Client: An aspartate juts from an acidic loop of my target, an exosome subunit from Methanococcus voltae, and a nanobody is modelled against it.

Target: MVNSIKISTIANATEDEEKVLDAISFFIPDIIDDEDVDLEITETEGCFENPINIFSAKLKNKKAKITYDYIVDMLKQNTKNVEDLKNDLDLRIEKNAIYLRFDKQKAYLNECILSEGDDTVRVLIKFKLFKPSGKEEEVKRLFLERLDSKSVF

Starting nanobody: QVQLQESGGGLVQAGGSLTLSCAVSGLPVSKLSTGWFRQAPGKEREFVAAISKLFSPTYYTDSVKGRFTISRDNAKNTVFLQMNSLKPEDTAVYYCAAVEEKLGPNAHLEELYDYWGQGTQVTVSS

Computed backbone of the complex, before any changes:
């Protein structure tokens, strides 16, 4: 069961905020209202002491599950995404969570493309698991099952 | 049914300011993306500004950037267009439009909007 989703990206402090928000909002289905999302913008410094903003949108419980189904349905429409995930899913799983990275510029252009680049929208999916051990294998099983399932959206 | 009613139009001198209102009924305005279009006599209707329902990003046509500001007030169930530094070429009928989906860079496309108001006249004299 999906417990929470965090959709985040790092932007130069001078970047157009509306464009950054557009890239994040691409991963959020239309049924989700503003009040369902905890949006935070944090000012800080990057690796080269440059000013950056961290944009973070968090959803919980039922709204997280809906968003999870939306993101999986969207990403699996591109066969390259599915191939990449099936090849390296273990590298994206830690404990009860999956970490996905999408091309930020493609997301701004309404394309859902997995990316290993530097300019990404990061999606952290946390699962609520009742098993004391084997959490990573259970997360992997649940995600692959959903990936192979009929689309909801 | 969702209904949009514009108000606040009128006659104003060039360089002046005017605030248009779009009162929404039938749904909370928080569930709508909302925009303004305008149509001058003998011209096609053109996009002016829009605000998306999710995170409230805003979009403006180039000719109004820096002069016009769109905003939404959920408590009043109303969308506003603040128009400053008005020019004679801003003279038009202004229409409020809305849709239940979030907007993106394509916010200027009329076909995205399902609900339309009747329009309010803005006249800017030189």
């Amino acid at each position: 069961m999906v417990n929470s989703i965090k959709i985040s990206t790092i932007a130069n402090a001078t970047e157009d905020e509306e464009k950054v928000l557009d890239a994040i909002s691409f991963f959020i289905p239309d049924i989700i209202d503003d009040e369902d999302v905890d949006l935070e913008i944090t000012e800080t410094e990057g690796c080269f002491e440059n000013p950056i903003n961290i944009f973070s949108a968090k959803l919980k419980n039922k709204k997280a599950k809906i968003t999870y189904d939306y993101i999986v349905d969207m990403l699996k429409q591109n066969t390259k995404n599915v191939e990449d995930l099936k090849n390296d899913l273990d590298l994206r799983i830690e404990k009860n969570a999956i970490y996905l990275r999408f091309d930020k510029q493609k997301a701004y252009l309404n394309e859902c493309i997995l990316s290993e680049g530097d300019d990404t929208v990061r999606v952290l999916i946390k699962f609520k698991l009742f098993k004391p051990s084997g959490k990573e294998e259970e997360v992997k099983r649940l995600f692959l099952e959903r990936l192979d399932s009929k689309s909801v959206f | 049914q969702v209904q949009l009613q514009e108000s606040g139009g009128g006659l104003v001198q060039a360089g002046g300011s005017l605030t248009l209102s779009c009162a929404v009924s039938g749904l909370p305005v928080s569930k709508l993306s909302t925009g303004w279009f305008r149509q001058a006599p003998g011209k096609e209707r053109e996009f002016v500004a829009a605000i998306s329902k999710l995170f409230s990003p805003t979009y403006y046509t180039d000719s109004v950037k820096g002069r016009f500001t769109i905003s939404r007030d959920n408590a009043k169930n109303t969308v506003f267009l603040q128009m400053n530094s008005l020019k004679p070429e801003d003279t038009a009928v202004y229409y409020c439009a809305a849709v239940e989906e979030k907007l993106g860079p394509n916010a200027h496309l009329e076909e995205l909007y399902d609900y339309w108001g009747q329009g309010t006249q803005v006249t800017v004299s030189s």

Consultant: That is the target's D30, near a helix bearing E18, L21, D22 and S25. Numbering is sequential along each chain, with no antibody scheme. The structures and binding effects I describe are predicted rather than measured.

Client: The nanobody's F55, in CDR2, rests against target L21, I24, S25, I28, V37 and L39, with a backbone hydrogen bond to D34. What does F55Y do?

Consultant: Predicted binding is greatly reduced, and no reliable pose emerges. The added hydroxyl probably lacks room or a partner in this hydrophobic pocket.

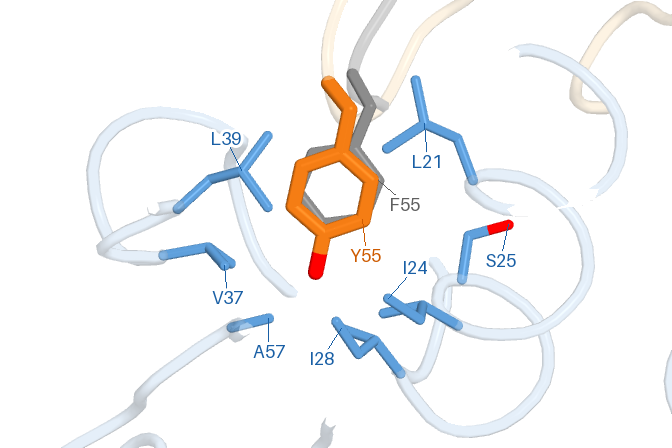
F55Y near target L21, I28, V37 and L39, with the old side chain gray, the new one orange and target residues blue. Only one of the repeated predictions is pictured each time, with dashes for its possible hydrogen bonds; the text counts only contacts that most of the models share.

Client: And E101K? That CDR3 glutamate lies against the target's D30.

Consultant: Predicted binding is improved. Lysine still touches D30, without a salt bridge, so the gain probably comes from removing repulsion between neighboring acids. This variant becomes the parent sequence, on which further substitutions are made.

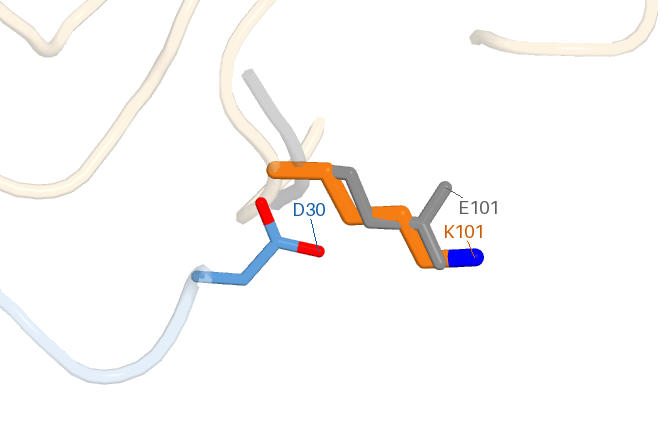
E101K beside target D30.

Client: L54, in CDR2, contacts the target's S25 and I28. How does L54Y fare?

Consultant: It is predicted to diminish binding sharply, leaving the nanobody's placement uncertain. Tyrosine may be too bulky for the space leucine occupies.

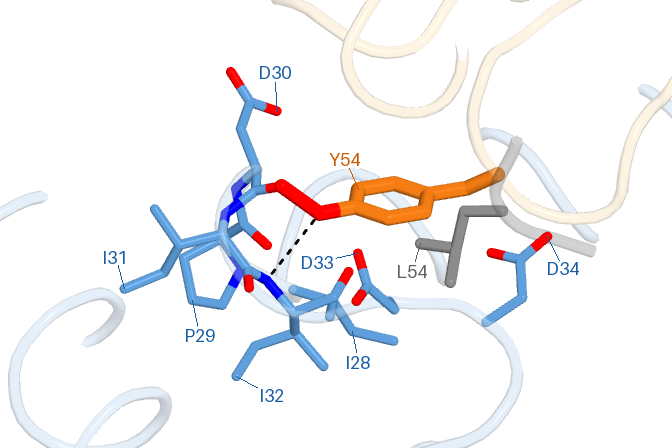
L54Y by the target loop from I28 to D34.

Client: What about K53N+K101N? K53 hydrogen-bonds to the backbone of target D30 and pairs with D33, while K101 touches D30.

Consultant: Predicted binding is essentially unchanged, so the parent sequence stays. N53 lies against D33 and bonds backbone to backbone with D34, and N101 still meets D30. Elsewhere, binder S30 gains a hydrogen bond to target E35, while binder Y59 and K102 lose theirs to D22 and D30. Gains may offset losses, and asparagine at 101 also avoids the repulsion.

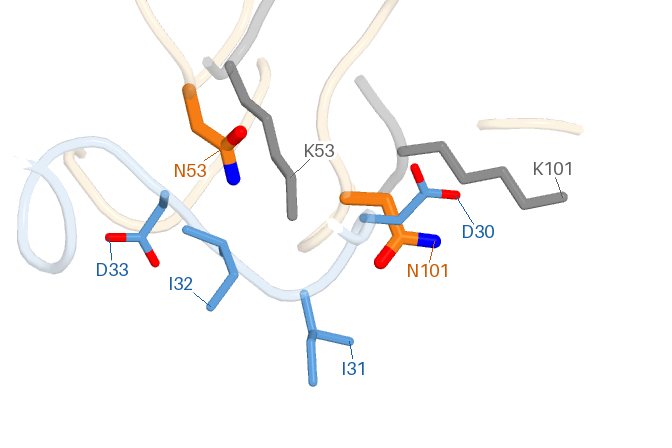
K53N+K101N near target D30 and D33.

Client: Y59 packs against and hydrogen-bonds to target D22, which G104 only grazes. What happens with Y59S+G104S?

Consultant: Predicted binding holds about level, and neither is kept. S59 has no steady contact, but S104 hydrogen-bonds to D22 and, through its backbone, to target N110. One hydroxyl may be standing in for another.

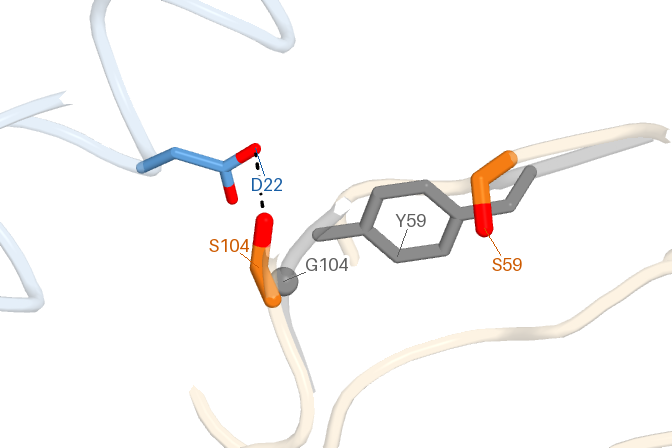
Y59S+G104S around target D22.

Client: Take L54D+T58W. L54 sits on the target's S25 and I28, and T58 hydrogen-bonds to its E18.

Consultant: The pair is predicted to diminish binding severely, with no dependable pose. Aspartate puts negative charge near an acidic loop, and tryptophan replaces a small hydrogen-bonding side chain with bulk. Either could be responsible.

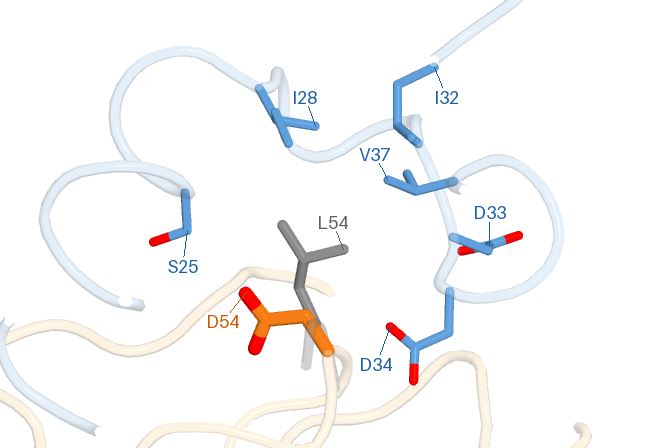
L54D near target S25, I28, D33 and D34, with the variant laid onto the parent's pose.

Client: In CDR3, P105 leans on the target's Y108. What does P105V bring?

Consultant: Predicted binding is greatly improved, and this becomes the parent sequence. Valine keeps the Y108 contact, and binder K102 now also packs against target F26. Releasing proline's backbone constraint may let the loop settle better, though the contacts alone hardly explain so large a gain.

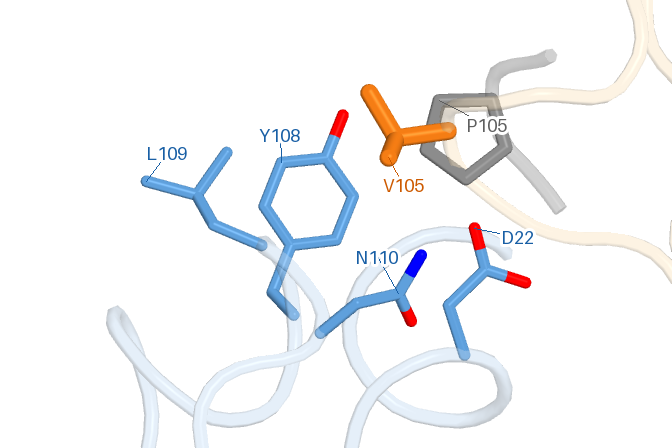
P105V near target Y108 and N110.

Client: In this parent sequence, F55 sits among target L21, S25, I28, V37 and L39. How does F55Y behave here?

Consultant: Again predicted binding is much reduced, without a trustworthy pose. The CDR3 change apparently does nothing to make the pocket accept a hydroxyl.

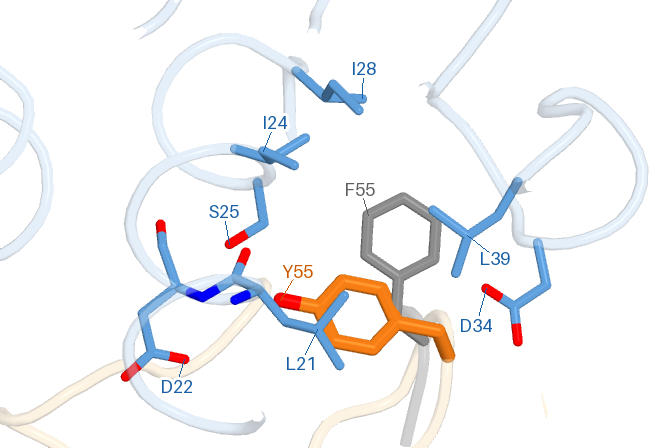
F55Y near target L21, I28 and L39, with the variant superimposed on the parent's pose.

Client: And F55E, replacing the same ring in that pocket?

Consultant: It is predicted to diminish binding drastically, and no convincing complex forms. Burying a carboxylate among hydrocarbon side chains is costly, and the target's nearby D34 probably adds repulsion.

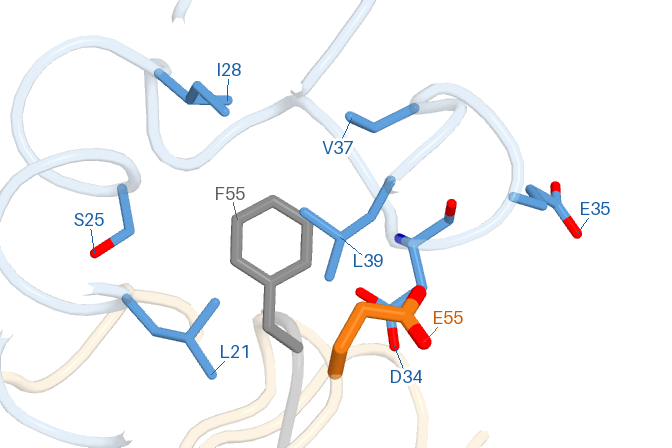
F55E near target L21, I28, D34 and V37, with the variant placed on the parent's pose.

Client: K31, in CDR1, forms a salt bridge with target D33, and L103 brushes D22 and S25. What about K31R+L103G?

Consultant: Predicted binding is about the same, so neither carries forward. Arginine preserves the bridge, while glycine makes no steady contact. Binder L54 picks up target D34, and binder K102 lets go of F26. Either positive side chain seems to serve at 31, and L103 probably contributes little.

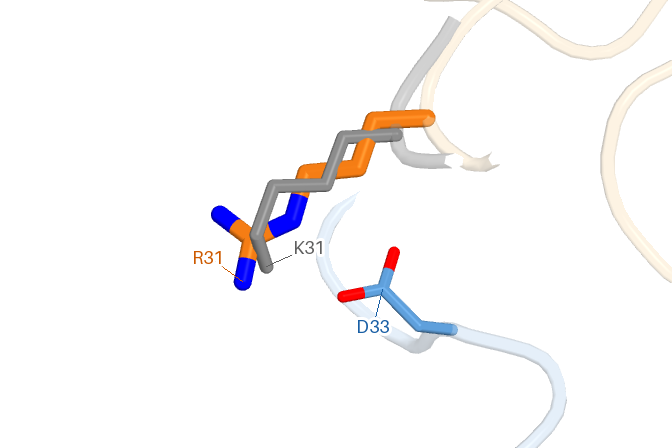
K31R beside target D33.

Client: T58 now only skims target E18, while Y59 still bonds to D22. How does T58I+Y59E do?

Consultant: Predicted binding is heavily reduced, and the pose is unresolved. I suspect the glutamate, which replaces a hydrogen-bond donor with an acid facing D22, but the isoleucine may share the blame.

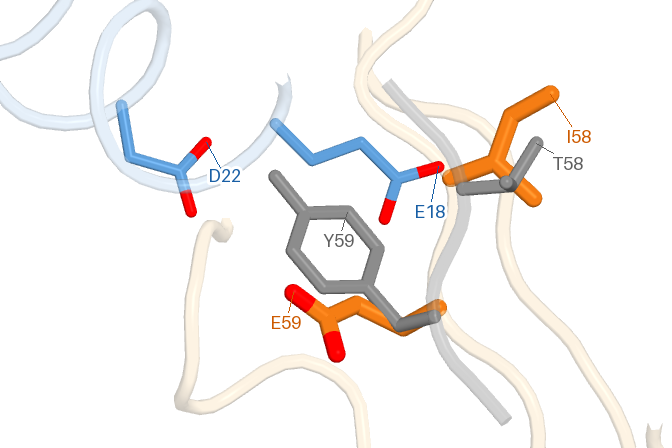
T58I+Y59E near target E18 and D22.

Client: Consider F55E+G104N, changing the ring in the target's pocket and the glycine at the edge of its D22.

Consultant: Together they are predicted to diminish binding steeply, with no credible placement. F55E does that alone, so this says little about asparagine at 104.

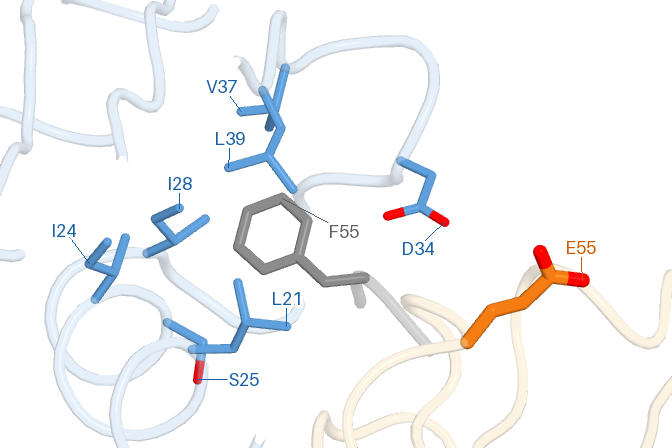
F55E near target L21, I28, V37 and L39, with the variant overlaid on the parent's pose.

Client: What about T58R, where threonine makes that faint contact with target E18?

Consultant: Predicted binding is effectively unchanged, and the parent sequence stands. Arginine also barely reaches E18. An opposite charge nearby seems to add little unless it can form a well-placed pair.

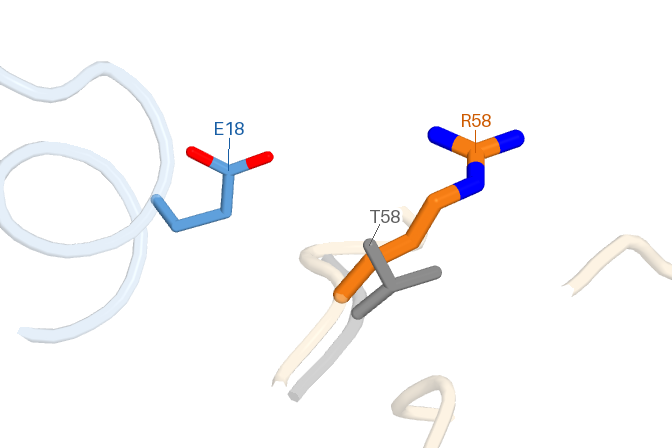
T58R beside target E18.

Client: P57 rests on target E18, and E100 lightly touches D30. What does P57V+E100P do?

Consultant: It is predicted to boost binding, and both substitutions enter the parent sequence. V57 contacts L21 as well as E18, while P100 remains marginal to D30. Binder K53 and K102 gain hydrogen bonds to the target backbone at I32 and S25 respectively, though K102 loses its salt bridge with D30. Extra hydrophobic contact and one less acid could both help, but their shares cannot be separated.

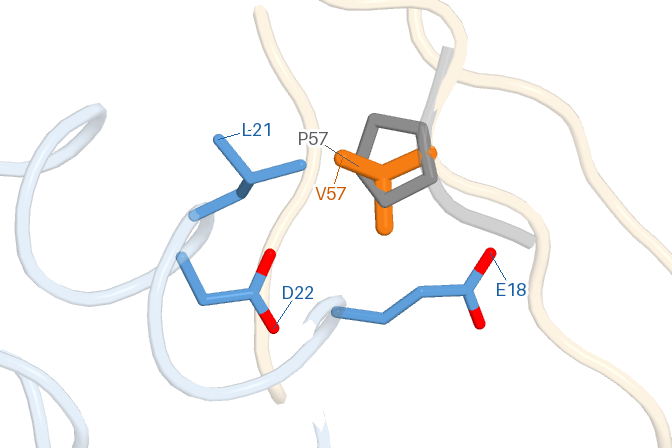
P57V near target E18, L21 and D22.

Client: F55 still contacts target L21, S25, I28, V37 and L39. How about F55L?

Consultant: Predicted binding is strongly reduced. Leucine retains S25 and the backbone bond to D34 but loses the hydrophobic partners, and binder V57 slips from target E18 toward D22. Being nonpolar is apparently not enough, and the pocket seems to need phenylalanine's reach and flat shape.

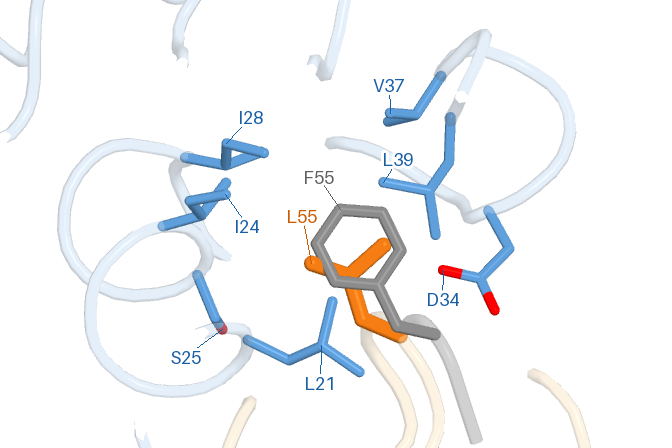
F55L amid target L21, I28, V37 and L39.

Client: And G104Y, at the glycine that grazes target D22?

Consultant: This one is predicted to diminish binding markedly. Tyrosine packs against and hydrogen-bonds to target N110, but binder K53 loses its bond to the I32 backbone. Since serine is tolerated here alongside Y59S, the large ring may be nudging the nanobody out of position, although the contacts explain the drop only partly.

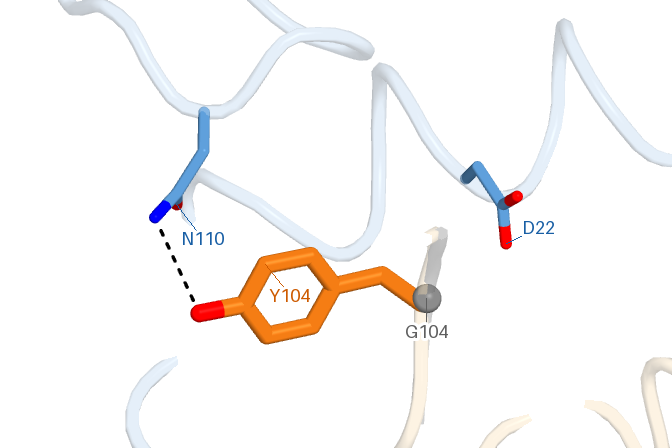
G104Y near target D22 and N110.

Client: K102 packs against target S25 and F26, and hydrogen-bonds to Y70 and the backbones of S25 and I28. Its own backbone bonds to D30. What does K102V do?

Consultant: Predicted binding is reduced. Of those contacts, only the bond to D30 survives, and binder F55 and T58 lose contacts with target S25 and E18 respectively. Valine presumably lacks the length and the amino group to reach lysine's partners.

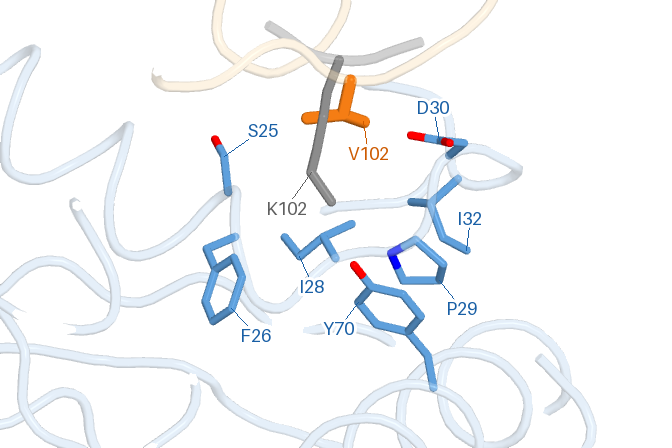
K102V near target S25, F26, I28, D30 and Y70.

Client: Which design is best overall?

Consultant: The parent sequence carrying P57V+E100P+E101K+P105V. Its predicted binding is greatly improved over the start, and its interface is modelled with confidence.

Final nanobody: QVQLQESGGGLVQAGGSLTLSCAVSGLPVSKLSTGWFRQAPGKEREFVAAISKLFSVTYYTDSVKGRFTISRDNAKNTVFLQMNSLKPEDTAVYYCAAVPKKLGVNAHLEELYDYWGQGTQVTVSS

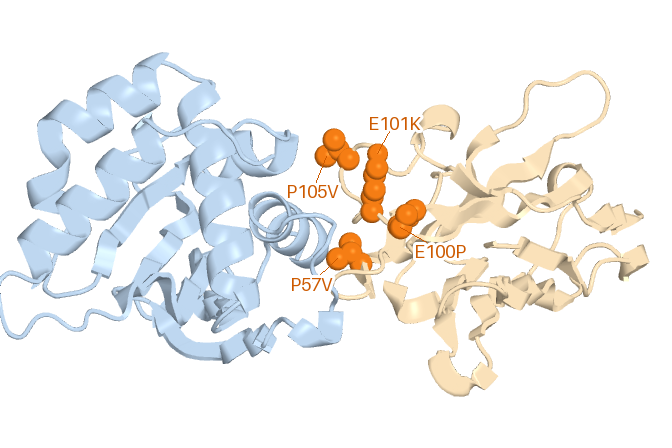
The final complex, with the target pale blue, the nanobody pale orange and side chains that differ from the start as orange spheres.

Client: So what does this target want from a binder?

Consultant: The predictions favor phenylalanine at binder position 55, filling the pocket of target L21, I28, V37 and L39, with leucine beside it at 54. They favor lysine at 102, reaching target Y70 and backbone carbonyls, and valine at 105 against Y108. Valine at 57 fares well in combination with proline at 100.

Around the target's D30 and D33, they favor positive or neutral side chains: lysine or arginine at 31, and lysines at 53 and 101, where a pair of asparagines does about as well. Target D22 appears to want a hydrogen-bond donor, from Y59 or a serine at 104. By these predictions, avoid acids facing the target's acidic patches, large rings at 54 or 104, a short nonpolar side chain at 102, and a polar or smaller replacement for F55.